User: The target is a two-component system response regulator from Bacteroidota.

Target sequence: MEILVIDDKQSLSELVAQFLGQSYQVTTKENGLEALTWLQKGNLPDLIITDLEMPEMDGFVFIEKVKGSGLFSDIPIIVLSCRESSADRIKCLKLGAQDYMVKPFNPEELLIRVDKLIMQ

Starting antibody Fv, with heavy and light chains each numbered sequentially: VH: QVQLVQSGAEVKKPGASVKVSCKASGYTFTSYWMNWMRQAPGQGLEWMGWIDPVDQLTTYADKFQGRVTFTLDTSISTAYMELSRLRSDDTAVYYCARDGGHLDPGADTIAIWGQGTLVTVSS VL: DVVMTQSPLSLPVTLGQPASISCRSSQSLVRSNGKNRLHWYLQKPGQSPQLLIYLVSNRASGVPDRFSGSGSGTDFTLKISRVEAEDVGVYYCMQNTQLPLTFGQGTKLEIK

Here is the predicted structure of the unmutated complex.
């Protein structure tokens, strides 16, 4: 089972990859454009974890593009973001994200949410 | 209502190029990937590739790599397919087709097709 | 590439009788979420293809309930419980589990 993690902060991506890597294969990308390019080459993760504020392509645009593709639309997305507003959470859920977590976060809680979405 | 309207039939000589247009209406053009397919006379369907409208990220099927180019004009919601160095076996009907999204009926696959554009290549 | 193989390629049917079309894939079409990404299209004479069934068994909008789909893994079936004159055309299965997207060869349904 493979997880794509998208965050422009390398220390966070490495932490998430190390923690989830005990159970899953983890691929990391620094922004939405690099992630979408990787998907476009035919790479299909079982779940995506994405930040919202990223250079090149932000997480809102990334979610919309993934969910607007018949090939990718059934891949579950967890948002992991510093943004706390109800408006941002609602926007992500309307775009098709399955879950939303606010930073700072507990890696054990993240694993539980990942396990729930992958096992559905 | 969602529509894809393609440019009219073309007759070309071997070695020429053709550019087929596909004008979209009834939906947000930038939210969905656009596919191109072709169908030679009496033959089945063949996927040529797809393009993302915003970043113009493209994937071409290997058979067409190097001869086909997908482009867009988002200001008029129009996609284009250009095929170069035409051969007689490129005679086919060319289709644009919109990919589906998670909120659409028929999500998870190609659901909306243009009417097709016949391209005839003969010497 | 995933090869999609249809059977039969030609299907003459008496009006009002059932019809069945088989589609086999060279690889499993199931993703980790358990969904089989197999779809059916109908191309009526002189028309562009139209979506008939998506994700094995879901009828597209406006498709009559005499059309049904079933199967899993590598073996899939489209059934028409009672063929009508408007059902004439070529039926294609298609997979979008992975790139490139691939179609079956088509099954031409005709009224005898």
């Amino acid at each position: 089972m493979e997880i794509l993690v998208i965050d422009d902060k390398q220390s966070l991506s490495e932490l998430v990859a190390q923690f989830l890597g005990q159970s899953y294969q983890v691929t990391t990308k620094e922004n939405g454009l690099e992630a979408l390019t990787w998907l476009q080459k035919g790479n299909l993760p079982d779940l995506i974890i994405t930040d919202l504020e990223m250079p090149e392509m932000d997480g809102f645009v990334f979610i919309e593009k993934v969910k607007g593709s018949g090939l990718f639309s059934d891949i579950p997305i967890i948002v992991l973001s510093c943004r706390e507003s109800s408006a941002d959470r609602i926007k992500c859920l309307k775009l098709g994200a399955q879950d939303y977590m606010v930073k700072p976060f507990n890696p054990e809680e993240l694993l539980i949410r990942v396990d729930k979405l992958i096992m559905q | 209502q969602v529509q894809l309207v393609q440019s009219g039939a073309e007759v070309k000589k071997p070695g020429a190029s053709v550019k087929v247009s596909c004008k979209a209406s009834g939906y947000t053009f930038t939210s969905y990937w656009m596919n191109w397919m072709r169908q030679a006379p009496g033959q089945g369907l063949e996927w040529m590739g797809w393009i993302d409208p915003v970043d113009q990220l493209t994937t071409y099927a290997d058979k067409f790599q190097g001869r086909v180019t997908f482009t867009l004009d988002t200001s008029i919601s129009t996609a284009y397919m250009e095929l170069s160095r035409l051969r007689s076996d490129d005679t086919a009907v060319y289709y644009c087709a919109r990919d589906g999204g998670h909120l659409d009926p028929g999500a998870d696959t190609i659901a909306i097709w243009g009417q097709g554009t016949l391209v005839t290549v003969s010497s | 590439d995933v090869v999609m193989t249809q059977s039969p390629l030609s299907l003459p049917v008496t009006l009002g009788q059932p019809a069945s079309i088989s589609c086999r894939s060279s690889q499993s079409l199931v993703r980790s979420n358990g969904k089989n990404r197999l779809h059916w299209y109908l191309q009526k004479p002189g028309q562009s293809p139209q979506l008939l069934i998506y994700l094995v068994s879901n009828r597209a909008s406006g498709v009559p309930d005499r059309f049904s789909g079933s199967g899993s893994g590598t073996d899939f079936t489209l059934k028409i419980s009672r063929v009508e004159a408007e059902d004439v055309g070529v039926y294609y299965c298609m997979q979008n589990t992975q790139l490139p997207l691939t179609f079956g060869q088509g099954t031409k349904l005709e009224i005898k």

Reply: Every statement about binding here traces back to a predicted score for the interface, so outcomes and structures alike are computed, not measured.

User: What do heavy L57N, T59Y and H102D do in the first round?

Reply: The variant is about level with the start in silico, so the start remains the current lead. Heavy N57 trades nonpolar contact with target L33 and L36 for hydrogen bonds to T37 and Q40. Heavy Y59 leaves target Q40 for K41, while heavy D102 loses the histidine's hold on target K67 and G96. The new contacts may roughly offset the lost ones.

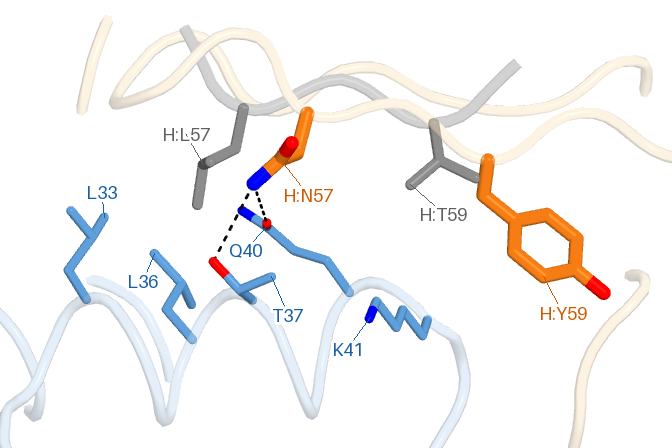
Heavy L57N and T59Y beside target L33, L36, T37, Q40 and K41, with old side chains gray, new ones orange and target residues blue. Only one of the repeated predictions is pictured each time, with dashes for its possible hydrogen bonds; only those that persist from model to model count as bonds in the text.

User: What about heavy L57I with light T97V?

Reply: Predicted binding is essentially unchanged, and neither mutation is kept. Heavy I57 preserves the hydrophobic contact with target L33 and L36, and its backbone takes over the bond to target Q40 from heavy T58. Light 97 only grazes target L44 and L71 as either residue.

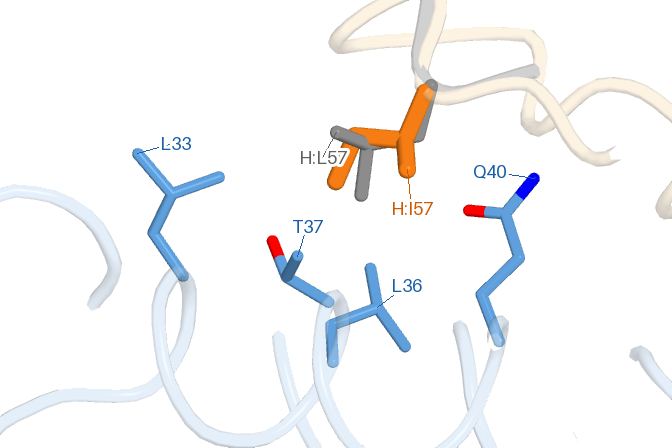
Heavy L57I with target L33, L36, T37 and Q40.

User: And heavy T58N and G100S with light R31M?

Reply: That combination underperforms the current lead in silico. Both heavy positions keep their backbone hydrogen bonds. Light R31, however, forms a salt bridge with target D74 and bonds to the L71 backbone, and uncharged methionine does neither. This may explain the loss, even though light K35 picks up a salt bridge to target D74.

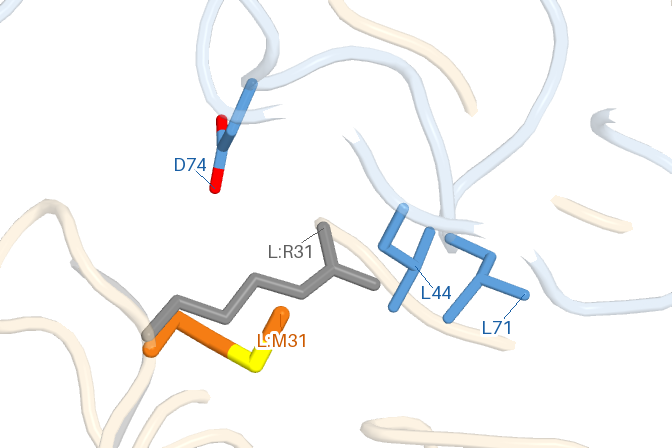
Light R31M with target L44, L71 and D74.

User: How do heavy L57V and G100E fare with light S32D?

Reply: They bring a large predicted loss, with no reliable binding pose. In the current lead, light S32 bonds to target D46, so an aspartate there could be repelled. Heavy G100 meets target G70 backbone to backbone, where glutamate may not fit. Both explanations are inferences from the old contacts.

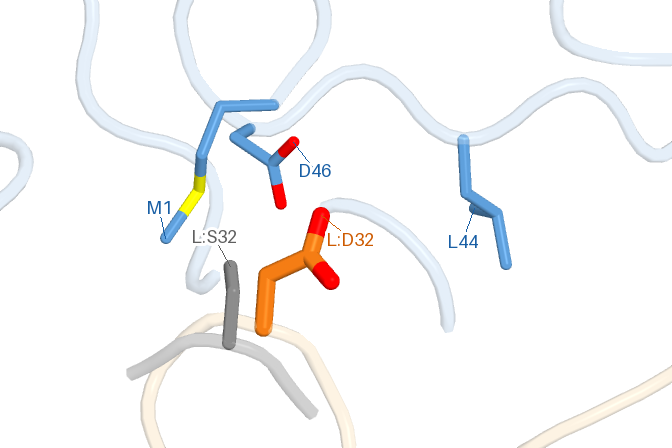
Light S32D, laid onto the earlier design's pose, with target M1, L44 and D46.

User: What happens with heavy T58Y plus light R31I and Q98L?

Reply: The variant is predicted to bind far more weakly, and its placement is uncertain. Isoleucine cannot reproduce the salt bridge from light R31 to target D74. That is a plausible cause, but changing heavy T58, whose backbone bonds to target Q40, or the peripheral light Q98 could also contribute.

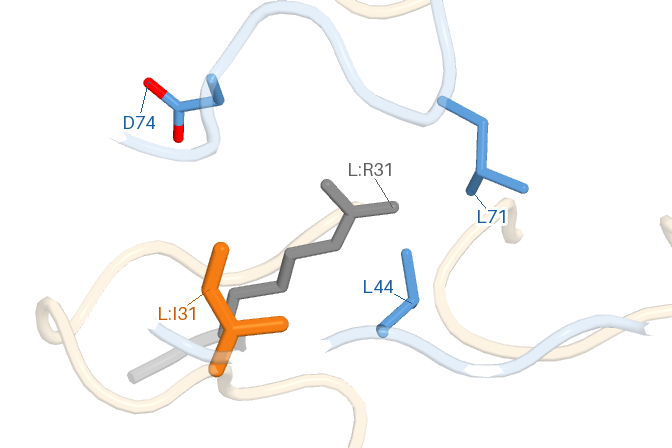
Light R31I with target L44, L71 and D74.

User: What about heavy V54S and G101S with light N96D?

Reply: This design is far inferior by the score, and no dependable pose emerges. In the current lead, heavy V54 rests against target K65, heavy G101 skims target K67 and G68, and light N96 skims target G70 and L71. These modest contacts do not explain so large a drop.

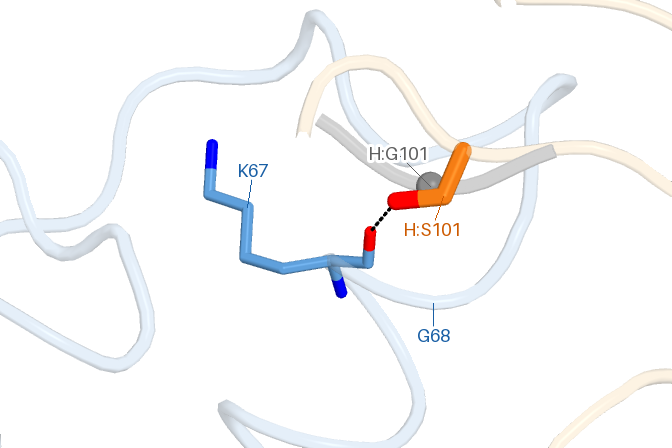
Heavy G101S with target K67 and G68.

User: What does a round with heavy D99S and light R37K give?

Reply: It gives a predicted gain, and this design becomes the current lead. Heavy S99 bonds to the backbone of target S69 instead of G70. Light K37 keeps the arginine's links to target G70 and D74, lies more snugly against D74 and adds a bond to the L71 backbone. Elsewhere, heavy H102 gains a bond to the target K94 backbone. Either mutation could be responsible.

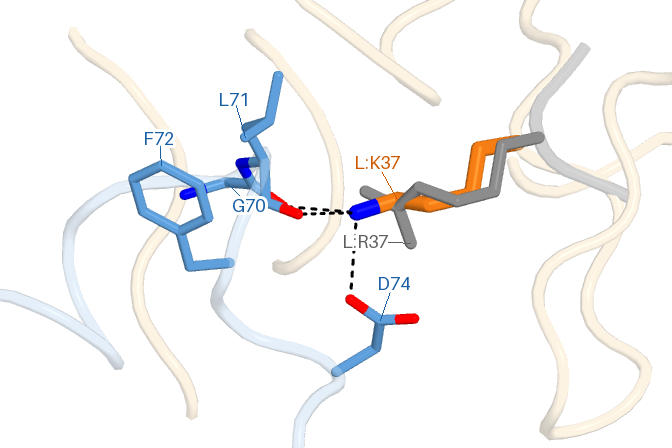
Light R37K with target G70, L71, F72 and D74.

User: And heavy D55A and D108N with light T97V?

Reply: The result is inferior to the current lead by the score, so none is kept. All three positions only brush the target before and after, including heavy D55, which in this lead already lacks its starting salt bridge to target K65. Light K37 loses its bond to target L71, while heavy A107 gains one to target S73. The contacts offer no clear cause.

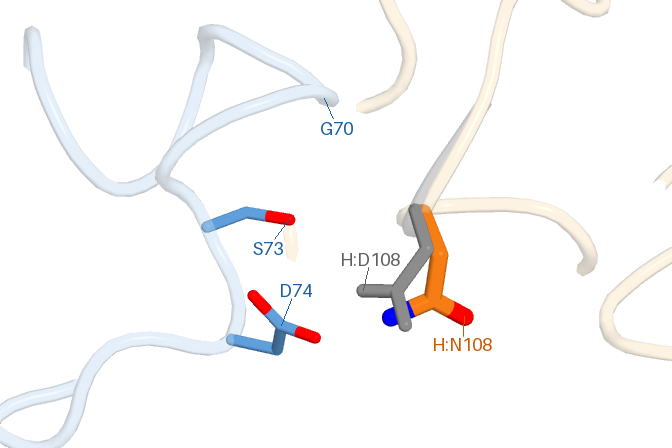
Heavy D108N with target G70, S73 and D74.

User: How does heavy Y32L do with light R31K and N96H?

Reply: The predicted loss is large, and the variant cannot be placed with confidence. Heavy Y32 and light N96 have only glancing contacts in the current lead, whereas light R31 engages target D74 and the L71 backbone. Lysine keeps the charge but may miss the geometry of arginine's broad, flat tip, although this round does not isolate that effect.

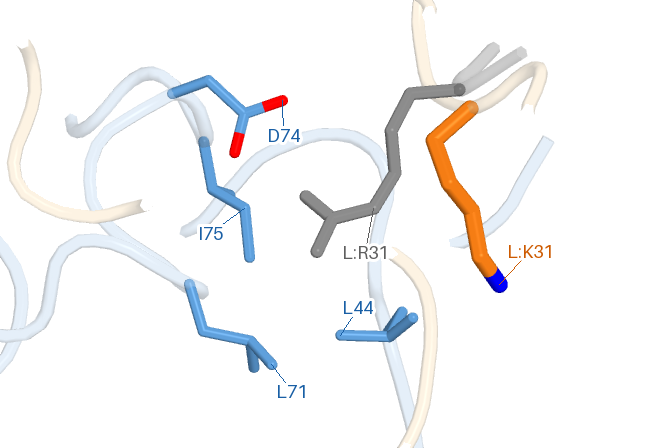
Light R31K, laid onto the earlier design's pose, with target L44, L71, D74 and I75.

User: What about heavy D55A and S99D with light T97V?

Reply: This variant is predicted to bind far more tightly and becomes the current lead, with light K37 retained. The restored heavy D99 bonds to the target G70 backbone again, while heavy G100 now pairs with the target S69 backbone. Heavy W33 also gains contact with target F72, and heavy L57 with target T37. Heavy A55 and light V97 stay at the fringe. Both also appear in the losing round with heavy D108N, so context seems to matter, and the gain belongs to the combination.

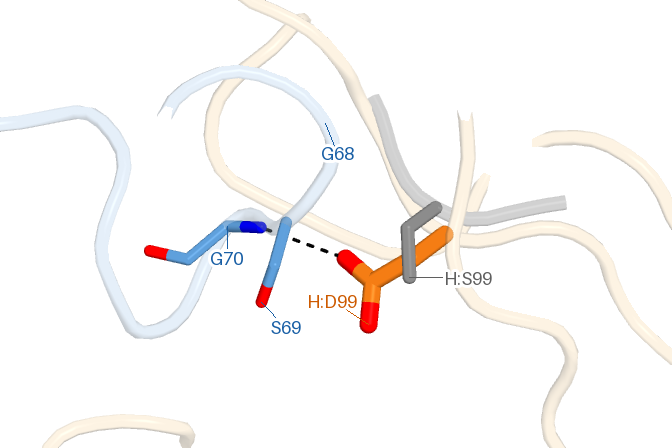
Heavy S99D with target G68, S69 and G70.

User: What follows from heavy S31I and D99Q with light N33Q?

Reply: The design underperforms by a wide margin in silico. Heavy I31 lacks the hydroxyl that bonds to target E64, and light Q33 leaves target D74 for P76 and L117. Heavy Q99 bonds more extensively to the target backbone, but heavy G100 and H102 lose their backbone pairings with target S69 and K67. New hydrogen bonds may not make up for those they displace.

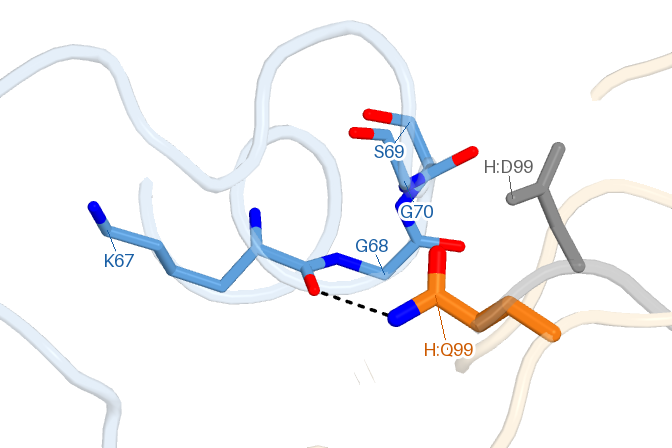
Heavy D99Q with target K67, G68, S69 and G70.

User: And heavy D52M with light K37R?

Reply: That pair is a predicted loss. Heavy M52 touches target L36 and K65 but cannot form the aspartate's salt bridge to K65. Light R37 keeps its polar links to target G70 and D74, though it fits less closely against D74. The missing charge pair is a likely cause, but the two effects are not separated.

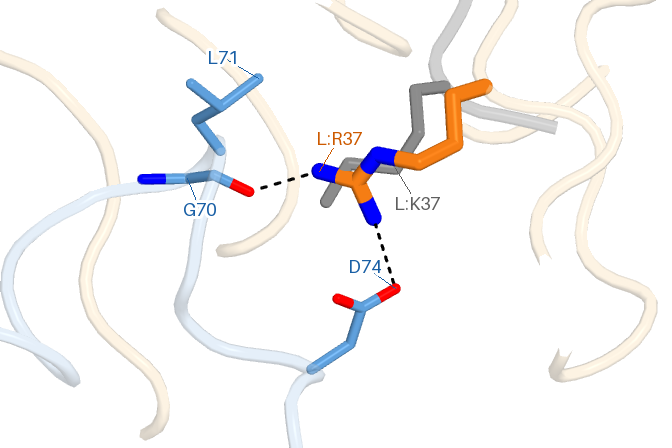
Light K37R with target G70, L71 and D74.

User: How do heavy W33Y and H102R fare?

Reply: The variant is predicted to bind more weakly than the current lead. Heavy Y33 bonds to target Q40 but gives up the tryptophan's contact with L36 and F72 and its bonds to the K65 and G68 backbones. Heavy R102 still lies against target K67 and G96, without the histidine's hydrogen bonds. Both original rings probably fit their sites better.

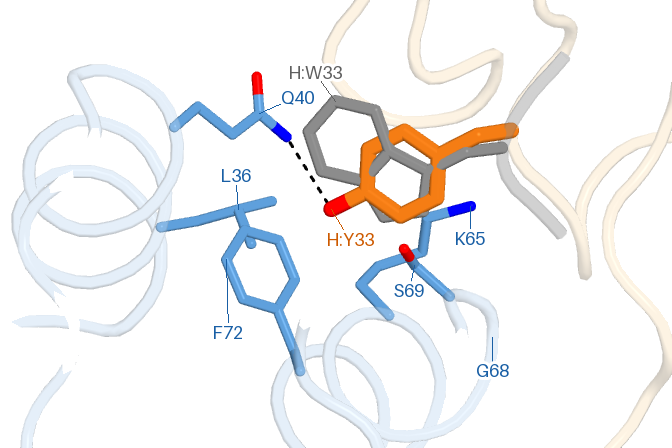
Heavy W33Y with target L36, Q40, K65, G68, S69 and F72.

User: What about heavy W33T and I110G with light S32F?

Reply: By the score, this is far inferior. Heavy T33 retains only the backbone pairing with target G68, probably leaving a gap where the large ring sits in the current lead. Light F32 swaps a hydrogen bond to target D46 for contact with D46, I75 and P76. Heavy 110 makes no stable target contact either way, though glycine could loosen its loop.

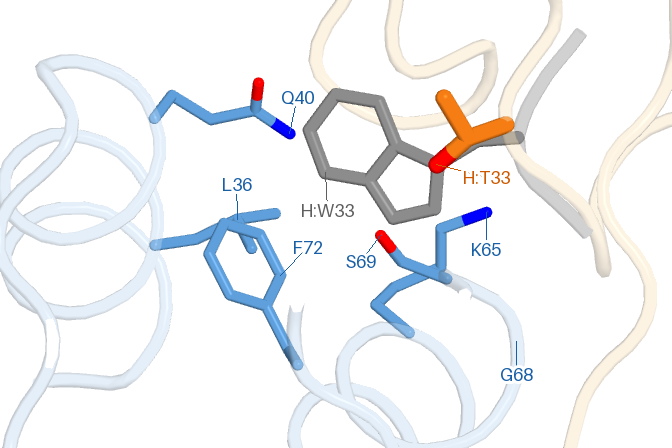
Heavy W33T with target L36, Q40, K65, G68, S69 and F72.

User: And light K37H with light L99Y?

Reply: The pair underperforms in silico, so the current lead stands. Light H37, shorter and mostly neutral, hydrogen-bonds to target D74 but loses the salt bridge and the bond to G70. Light Y99 extends its contact from target L71 to Q40 and G42, which apparently does not compensate.

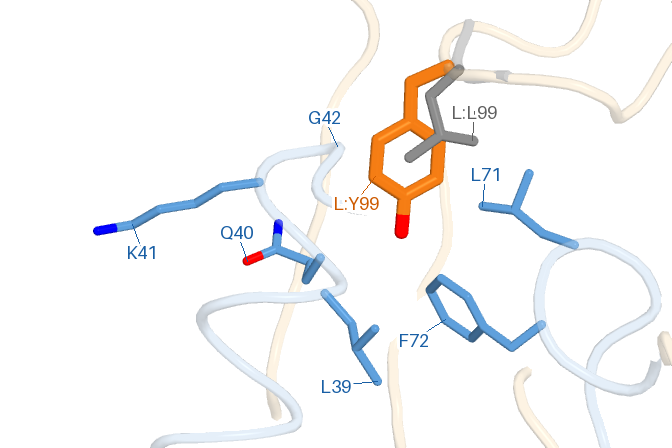
Light L99Y with target Q40, G42, L71 and their neighbors.

User: Which design is best overall, and what does this target want from a binder?

Reply: The best carries heavy D55A with light R37K and T97V, and is predicted to bind far more tightly than the start.

Final sequence: VH: QVQLVQSGAEVKKPGASVKVSCKASGYTFTSYWMNWMRQAPGQGLEWMGWIDPVAQLTTYADKFQGRVTFTLDTSISTAYMELSRLRSDDTAVYYCARDGGHLDPGADTIAIWGQGTLVTVSS VL: DVVMTQSPLSLPVTLGQPASISCRSSQSLVRSNGKNKLHWYLQKPGQSPQLLIYLVSNRASGVPDRFSGSGSGTDFTLKISRVEAEDVGVYYCMQNVQLPLTFGQGTKLEIK

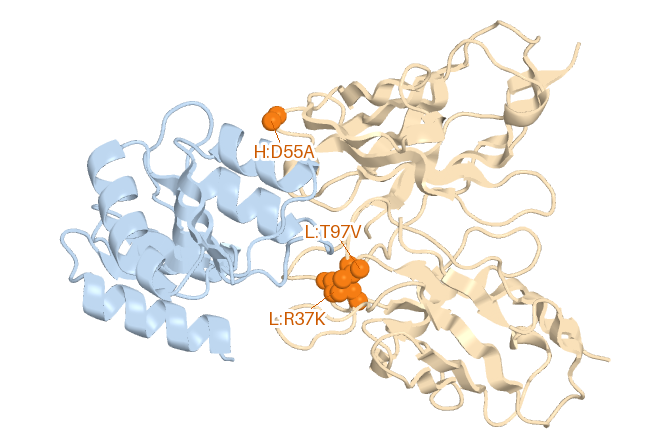
The final complex, with the target pale blue, the binder pale orange and side chains that differ from the start as orange spheres.

Because the mutations come in groups, preferences at single positions are inferences. The predictions favor large aromatics at heavy W33 and W50, which together cover target L36, S69, L71 and F72, with an aliphatic residue at light 99 beside them. Heavy 57 appears more tolerant. They also favor heavy D99, G100 and H102 for bonding to the target backbone along K67 to G70 and K94 to G96, although serine at heavy 99 also appears in an improved design.

Around that center, they favor matched charges and small polar groups: acidic heavy D52 at target K65, basic light R31 and K37 with light N33 at target D74, and serines at heavy 31 and light 32 for target E64 and D46. They disfavor designs that shrink heavy W33, replace light R31, enlarge heavy G100, remove those salt bridges or put an acid beside target D46.